Q: The target is the plastocyanin-like domain of outer membrane protein H.8 from Neisseria meningitidis serogroup B: GNCAATVESNDNMQFNTKDIQVSKACKEFTITLKHTGTQPKASMGHNLVIAKAEDMDGVFKDGVGAADTDYVKPDDARVVAHTKLIGGGEEASLTLDPAKLADGEYKFACTFPGHGALMNGKVTLVD

The starting binder is a nanobody, numbered sequentially along its chain: QVQLVESGGGLVQPGGSLRLSCAASGITLDNTIVGWYRQAPGKQRELVARSVDEDIAVYADSVKGRFTISRDNDKSTVYLQMNSLKPEDTAVYYCNIIELNLERRRARESWGQGTQVTVSS

Predicted starting complex, target first:
Amino acid sequence: GNCAATVESNDNMQFNTKDIQVSKACKEFTITLKHTGTQPKASMGHNLVIAKAEDMDGVFKDGVGAADTDYVKPDDARVVAHTKLIGGGEEASLTLDPAKLADGEYKFACTFPGHGALMNGKVTLVD
Amino acid sequence: QVQLVESGGGLVQPGGSLRLSCAASGITLDNTIVGWYRQAPGKQRELVARSVDEDIAVYADSVKGRFTISRDNDKSTVYLQMNSLKPEDTAVYYCNIIELNLERRRARESWGQGTQVTVSS
Repeated sequence: GNCAATVESNDNMQFNTKDIQVSKACKEFTITLKHTGTQPKASMGHNLVIAKAEDMDGVFKDGVGAADTDYVKPDDARVVAHTKLIGGGEEASLTLDPAKLADGEYKFACTFPGHGALMNGKVTLVD
Repeated sequence: QVQLVESGGGLVQPGGSLRLSCAASGITLDNTIVGWYRQAPGKQRELVARSVDEDIAVYADSVKGRFTISRDNDKSTVYLQMNSLKPEDTAVYYCNIIELNLERRRARESWGQGTQVTVSS
């Protein structure tokens, strides 16, 4: 739908897209992350975390020690929205207000330690 | 072909130390994420230590301050130094290496066969 997107992730540390387009006409936008692989969350877990491009390195760094909160620092003000960490065969969703994306350049990434090097892309506000 | 062979396990008394080695062949440790996992009988495999790069390592709470992950890229070898060992550290320990190819945007994951560590009084 116009107010929803689906992103896949896999056992090869890949998202299936480098750009998620979010319509500013939506009051609420939903992104569903699917893990199409078979590996468990503990070794190949994925999430989808949205923050400004300039903040993402800090989000990664502060998330490394946050295993109990899906590798996202609790109440990280830089994070617009994030999914839970999932393993193969699972899915999770986030919702966001597109207006929160208007003040800069935003990215999405997986914050499982080490995954952000391959697993990132841009979030584009459109309409 | 990539192969990972763990060694250095064995029987040790509580309070003792062991150093596990994971010899990697068919792979270099440049641009790799390396880790150690363990599995006790009847339990799920759990993370022990994960090294993202030379500056960033993650440890399970139960081993912090006692275990240290390290690597020697010239020898293509990953290590786990285990100090102050406890009976609850008894498990099979598995080496895990993920080779990253940033140019081709690929990852290749490899696991070792495991080495037994037994901590018993």

A: All structures and binding effects here come from computation, not measurement.

Q: The first variant edits the binder's CDR3 loop with I98L, R105G and E109Q. I98 rests on target M13, E109 hydrogen-bonds to target Q39, and R105 lies against target K18 while its backbone bonds to Q14. What's the predicted outcome?

A: An improvement, so this becomes the parent sequence. Both hydrogen bonds survive, L98 only grazes target M13 and M44, and binder A107 gains a backbone bond with target N12. Removing a positive charge beside K18 plausibly helps, though no edit is isolated.

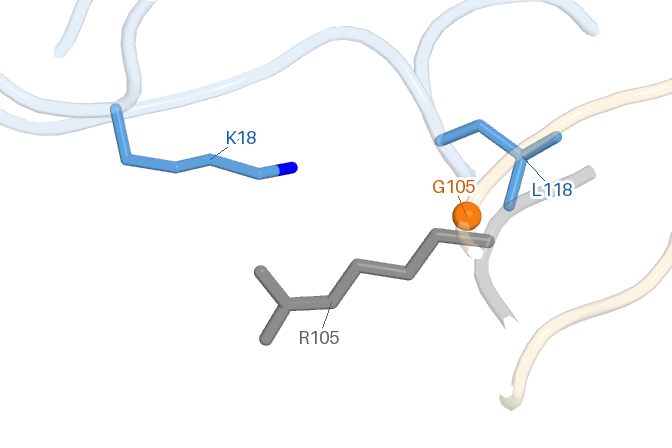
R105G near target K18 and L118, with the old side chain gray, the new one orange and target residues blue. In every panel, a dashed line is a polar contact in that particular model; the text follows the consensus of the predictions, so the two can differ.

Q: Next come I33W in CDR1 and R104L in CDR3. I33 contacts target G114, and R104 brushes Q14. Do they make a weaker binder?

A: Yes, much weaker in the prediction. W33 still meets G114, but L104 has no steady contact, and binder framework residue Y37 loses its hydrogen bond to the target's A42 backbone. The bulky tryptophan may push neighboring contacts apart.

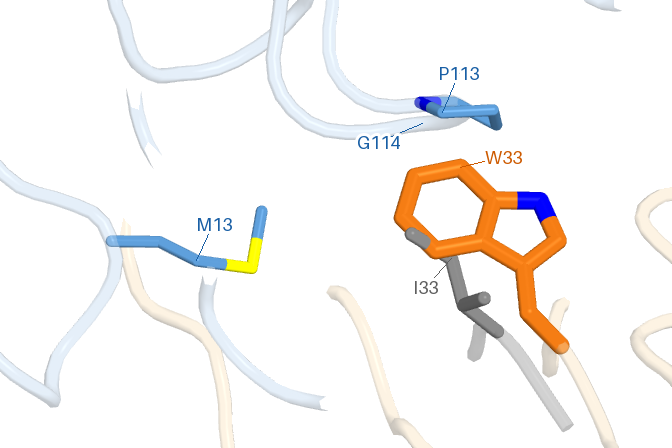
I33W with target M13, P113 and G114.

Q: Is binding impaired by V52I, L100R and Q109S? V52, in CDR2, covers target P113 and G114, L100 touches M13, and Q109 bonds to Q39.

A: Yes, it's predicted to be severely impaired. No reliable pose emerges, so there are no contacts to read. Arginine may suit the nonpolar surface around M13 poorly, and serine may be too short to reach Q39.

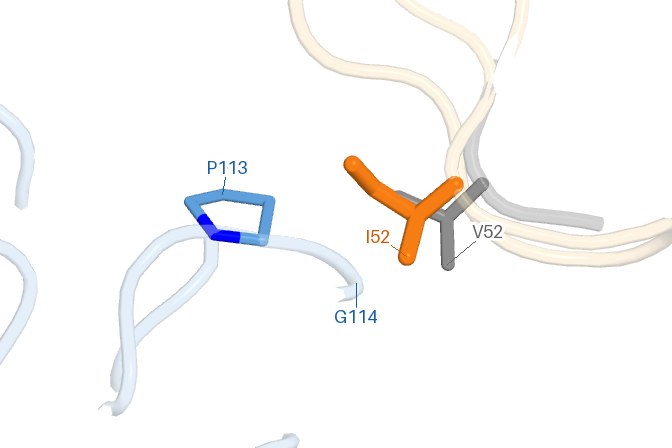
V52I, laid onto the parent's pose, with target P113 and G114.

Q: V58 in CDR2 touches target V64 and P113, and R106 in CDR3 touches Q14. Should I expect V58A with R106S to leave binding intact, or change it?

A: Expect a change for the better, and both edits carry forward. A58 keeps P113 and S106 keeps Q14. Binder Y37 settles against target A42, while binder R50 trades a hydrogen bond for packing at P113. Smaller side chains may let the surfaces fit more closely.

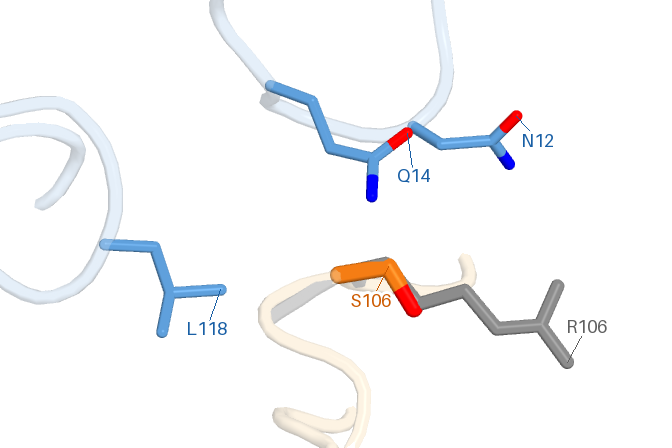
R106S with target N12, Q14 and L118.

Q: What's the outcome of L98F, L100Y and S106D? L98 skims target M13, M44 and H115, L100 sits against M13 and L118, and S106 meets Q14.

A: A large predicted reduction. F98 presses on M13 and M44, Y100 shifts to A117 and L118, and D106 hardly reaches Q14. Binder Y37 and A107 lose their bonds to target A42 and N12, suggesting that the two rings crowd the interface.

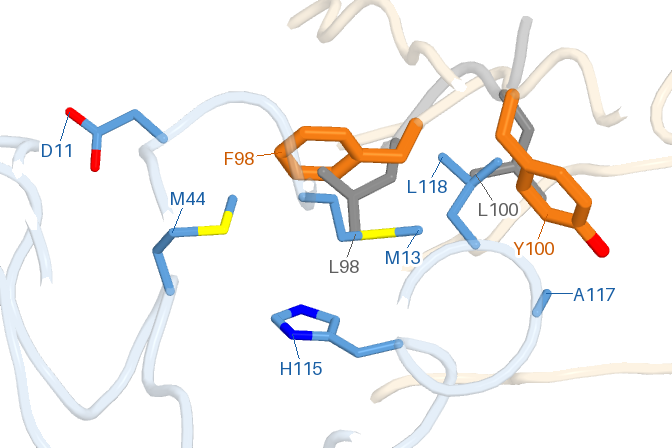
L100Y and L98F with target M13, M44, A117 and L118.

Q: I wonder whether R50V with G105Q weakens the binder. R50, in CDR2, lies across target F112 and P113, and G105 has its backbone bond to Q14.

A: Yes, predicted binding is far weaker. Q105 keeps that bond and adds one to target K18, but V50 reaches only P113. Valine may be too short here, although the lost glycine could also contribute.

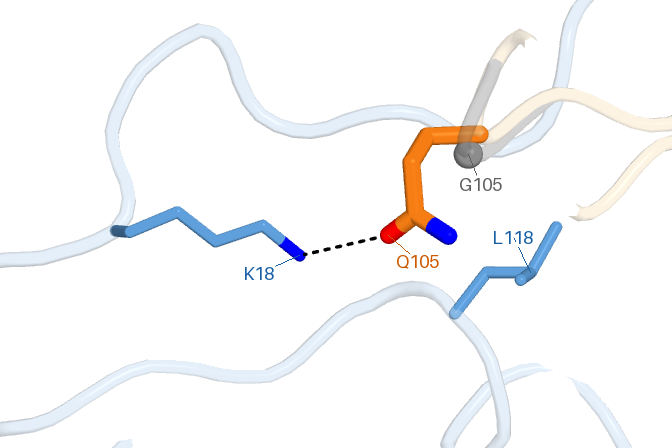
G105Q with target K18 and L118.

Q: Is binding impaired by I33V, R50K and L98E? I33 touches target G114, R50 touches F112 and P113, and L98 lightly meets M13, M44 and H115.

A: Yes, heavily, according to the prediction. V33 retains G114, K50 bonds to the P113 backbone but leaves F112, and binder Y37 lets go of target A42. E98 puts a charge against nonpolar M13, which is probably costly.

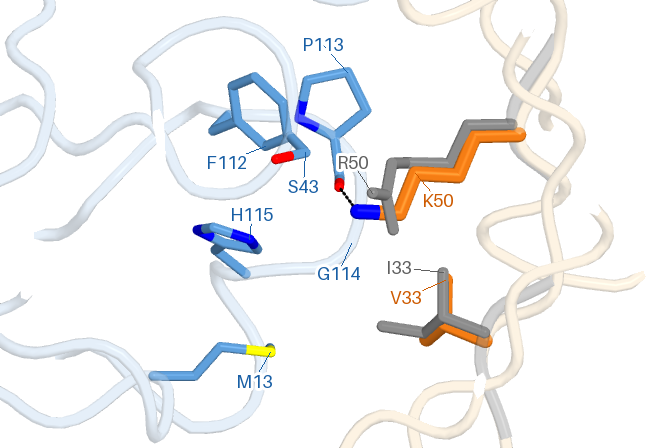
R50K and I33V with target F112, P113 and G114.

Q: G105 and S106 both engage target Q14. Should I expect G105L with S106R to leave binding intact?

A: No, expect a change for the worse. Both positions keep their contacts, so those don't explain the drop. Glycine may allow a backbone shape that leucine resists, or the returning arginine may cost something.

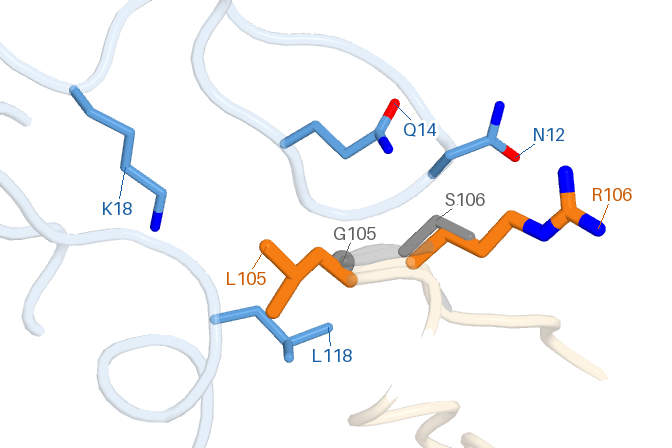
G105L and S106R with target N12, Q14, K18 and L118.

Q: What's the outcome of I33M, R50K and A58P? I33 rests on target G114, R50 on F112 and P113, and A58 on P113.

A: No meaningful shift is predicted, and the parent sequence stays. M33 adds target M13, P58 adds V64, and K50 bonds to the P113 backbone. These gains may offset binder Y37 losing A42. Lysine at 50 thus looks tolerable in some company.

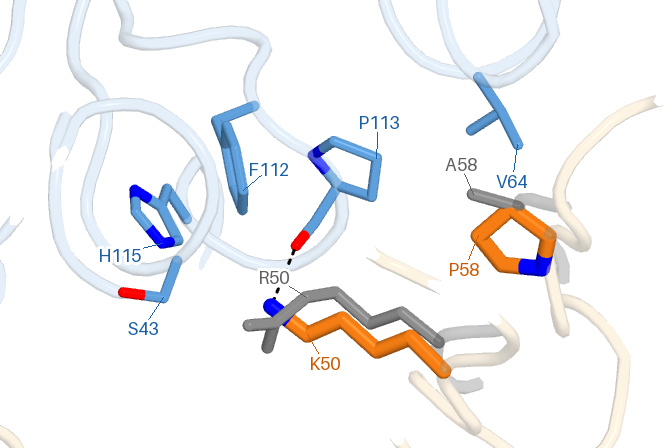
R50K and A58P with target V64, F112 and P113.

Q: L100 spans target M13 and L118, and G105 bonds to Q14. Would L100V with G105R make a weaker binder?

A: Yes, a weaker one in the model. V100 reaches only L118, and R105 keeps the backbone bond but again places a positive charge beside target K18. Repulsion and shorter reach could both contribute.

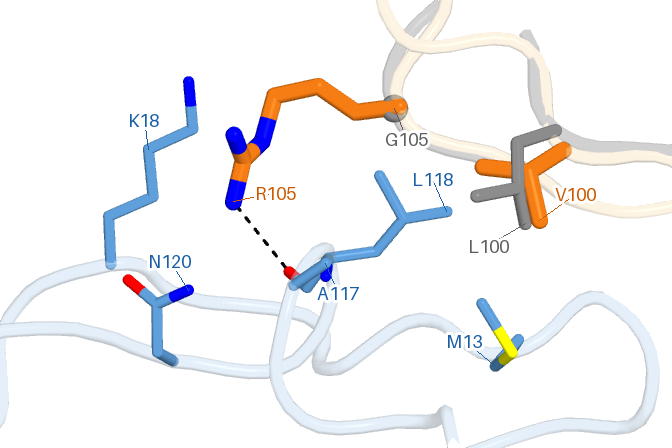
G105R and L100V with target M13, K18 and L118.

Q: Is binding impaired by A57T, A58V and S106N? A57 in CDR2 grazes target V64, A58 touches P113, and S106 touches Q14.

A: No, it's predicted to be preserved, and the parent sequence stands. T57 makes no lasting contact, while V58 and N106 keep the same partners. Since valine returns without evident cost, the earlier gain may owe more to R106S than to V58A.

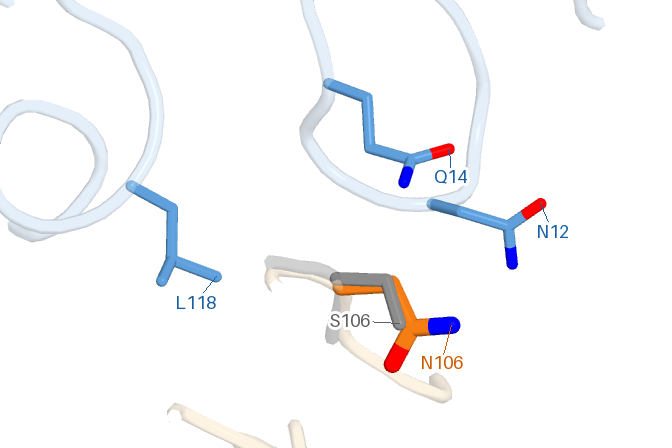
S106N with target N12, Q14 and L118.

Q: Should I expect V52S, L98V and L100A to change binding? V52 covers target P113 and G114, L98 brushes M13, M44 and H115, and L100 contacts M13 and L118.

A: Expect a change much for the worse, with no trustworthy pose. All three edits remove nonpolar surface, which probably leaves too little to bury against this largely hydrophobic patch.

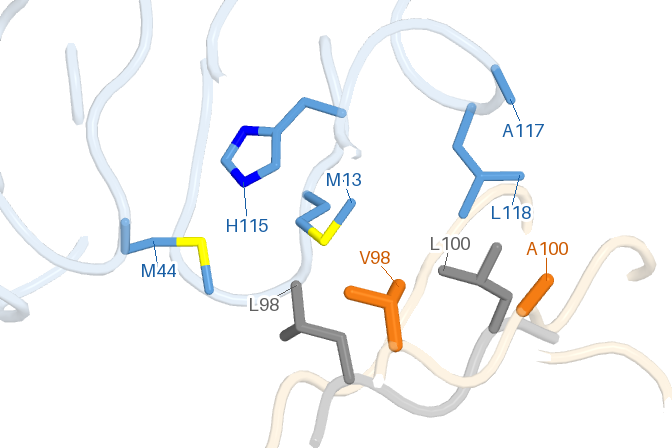
L100A and L98V with target M13, M44 and L118.

Q: What's the outcome of R50Y, I56V and L98G? R50 meets target F112 and P113, I56 in CDR2 leans on K61 and V64, and L98 skims M13, M44 and H115.

A: A steep predicted reduction, again without a dependable pose. A rigid ring at 50 may fit badly, and glycine at 98 may leave a cavity or loosen the base of CDR3, but the effects can't be separated.

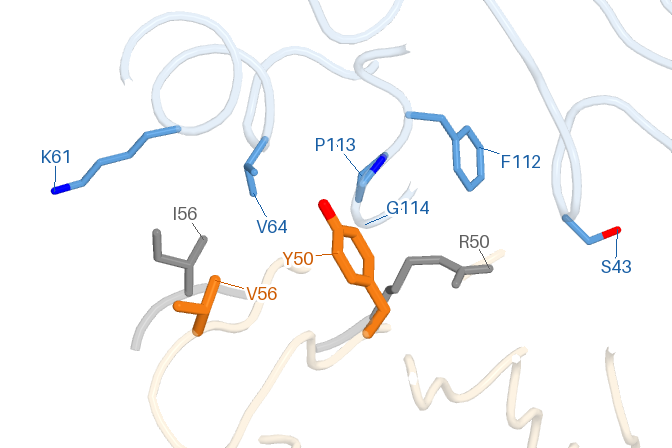
R50Y and I56V, laid onto the parent's pose, with target K61, V64, F112 and P113.

Q: Might V52S, G105R and A107Y weaken the binder? V52 touches target P113 and G114, G105 bonds to Q14, and A107 rests on M13 while pairing backbones with N12.

A: Yes, it's predicted to be far weaker, and its placement is uncertain. Tyrosine may not fit where the backbones run so close. The other two edits have also appeared in poorer variants, so it can't take the blame alone.

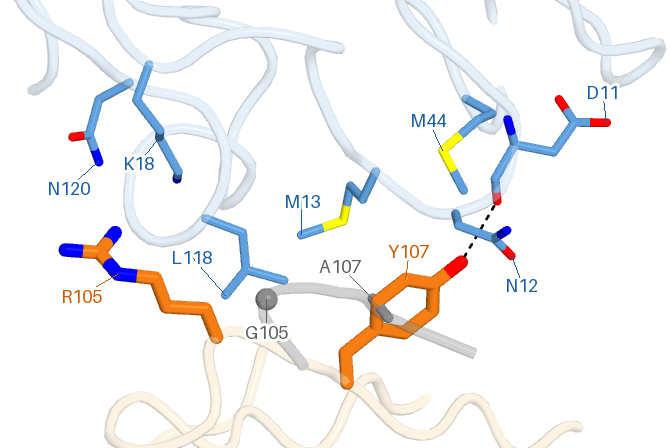
A107Y and G105R with target N12, M13 and K18.

Q: Is binding impaired by V52I, R104E and S106T? V52 lies on target P113 and G114, R104 grazes Q14, and S106 sits against it.

A: No, modelled binding is about the same, so the parent sequence remains. I52 keeps both partners, E104 stays peripheral, and T106 adds a bond to the target's N12 backbone, though a few contacts fade elsewhere. The earlier collapse involving V52I therefore probably came from L100R or Q109S.

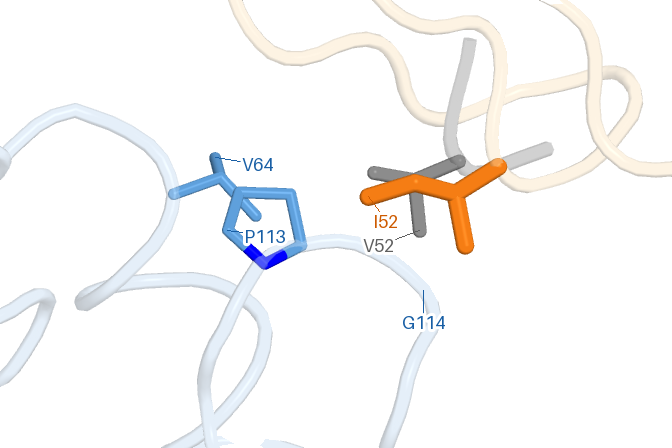
V52I with target V64, P113 and G114.

Q: R50 touches target F112 and P113, and V52 touches P113 and G114. Should I expect R50I with V52H to leave binding intact?

A: No, expect it to get much worse. I50 holds only P113, H52 holds only G114, and binder A58 slips from target P113 to V64. The group of side chains around that proline seems disrupted, and isoleucine offers no side-chain hydrogen bond to compensate.

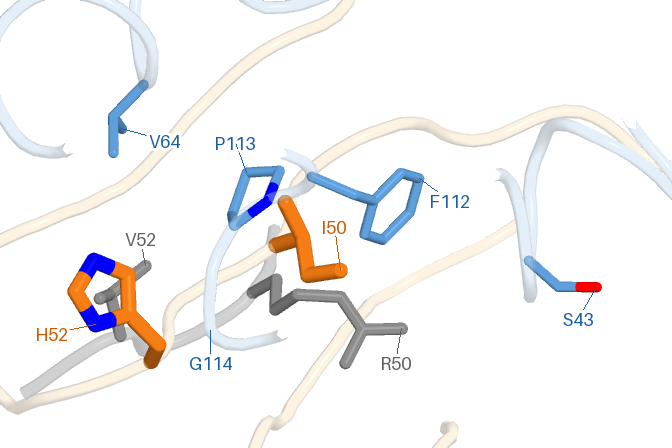
R50I and V52H with target F112, P113 and G114.

Q: What's the outcome of D55G, I56L and R104E? D55 in CDR2 has no steady contact, I56 meets target K61 and V64, and R104 brushes Q14.

A: A predicted improvement, and all three enter the parent sequence. Their own contacts are unchanged. Binder R50 gains a bond to target P113's backbone while leaving F112, and binder Q109 reaches target M44 as L100 leaves M13. R104E appeared earlier without a gain, so a better-seated CDR2 is a tentative explanation.

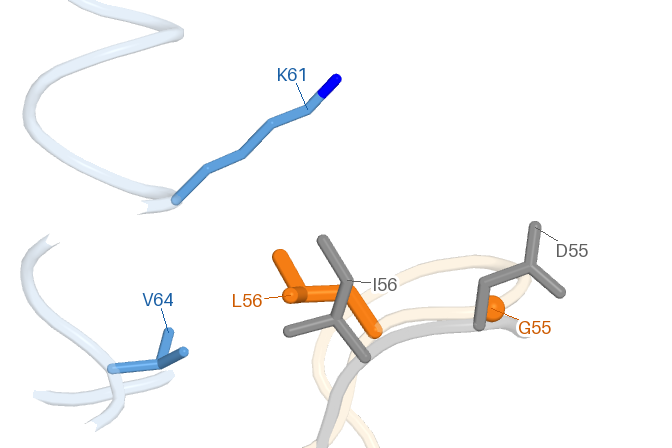
I56L and D55G with target K61 and V64.

Q: Do N101D, G105R and S106N make a weaker binder? N101 in CDR3 has no stable partner, while G105 and S106 engage target Q14.

A: Yes, weaker as predicted, so they're dropped. D101 grazes target L118, N106 keeps Q14, and binder Q109 loses target M44. R105 gains packing and a hydrogen bond at L118, but its charge beside K18 may again outweigh the benefit.

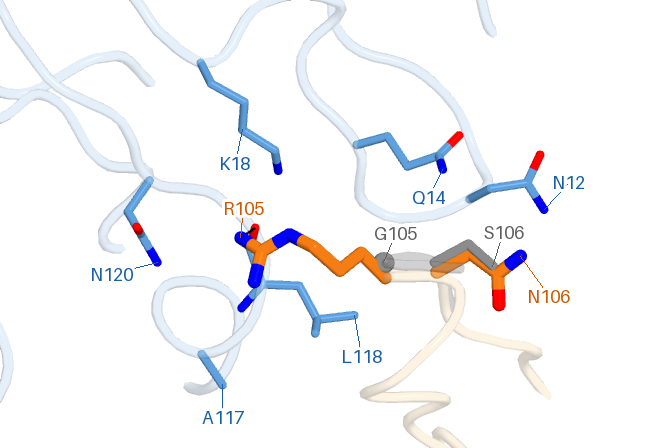
G105R and S106N with target Q14, K18 and L118.

Q: Which design is best overall, and what does this target want from a binder?

A: The best carries D55G, I56L, V58A, I98L, R104E, R105G, R106S and E109Q. It has a confidently modelled interface and is predicted to bind far better than the start: QVQLVESGGGLVQPGGSLRLSCAASGITLDNTIVGWYRQAPGKQRELVARSVDEGLAAYADSVKGRFTISRDNDKSTVYLQMNSLKPEDTAVYYCNILELNLEEGSARQSWGQGTQVTVSS

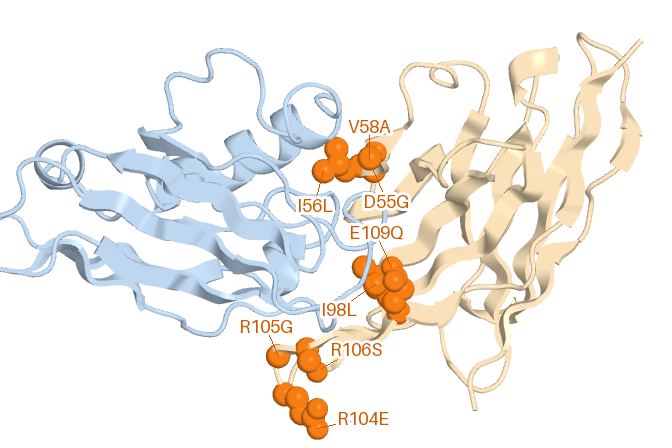
The final complex, with the target pale blue, the binder pale orange and side chains that differ from the start as orange spheres.

A: Around target P113, G114 and V64, the predictions favor modest nonpolar side chains at binder positions 33, 52, 56 and 58. Position 50 does best with arginine, which is long and can bond to the P113 backbone, and lysine is sometimes tolerated. In the framework, binder Y37 and W111 rest on target S43, with Y37 also bonding to A42.

Near target M13 and L118, they favor leucines at binder 98 and 100. Glycine at 105, a small neutral polar residue at 106 and alanine at 107 suit the stretch along target N12 to Q14, and glutamine at 109 reaches Q39 and M44.

They disfavor positive charge beside target K18, charged or much smaller residues at 98 and 100, serine or histidine at 52, and aromatic rings at 33, 50, 98, 100 or 107. Every variant combines edits, so these preferences are inferences from recurring patterns or single combinations.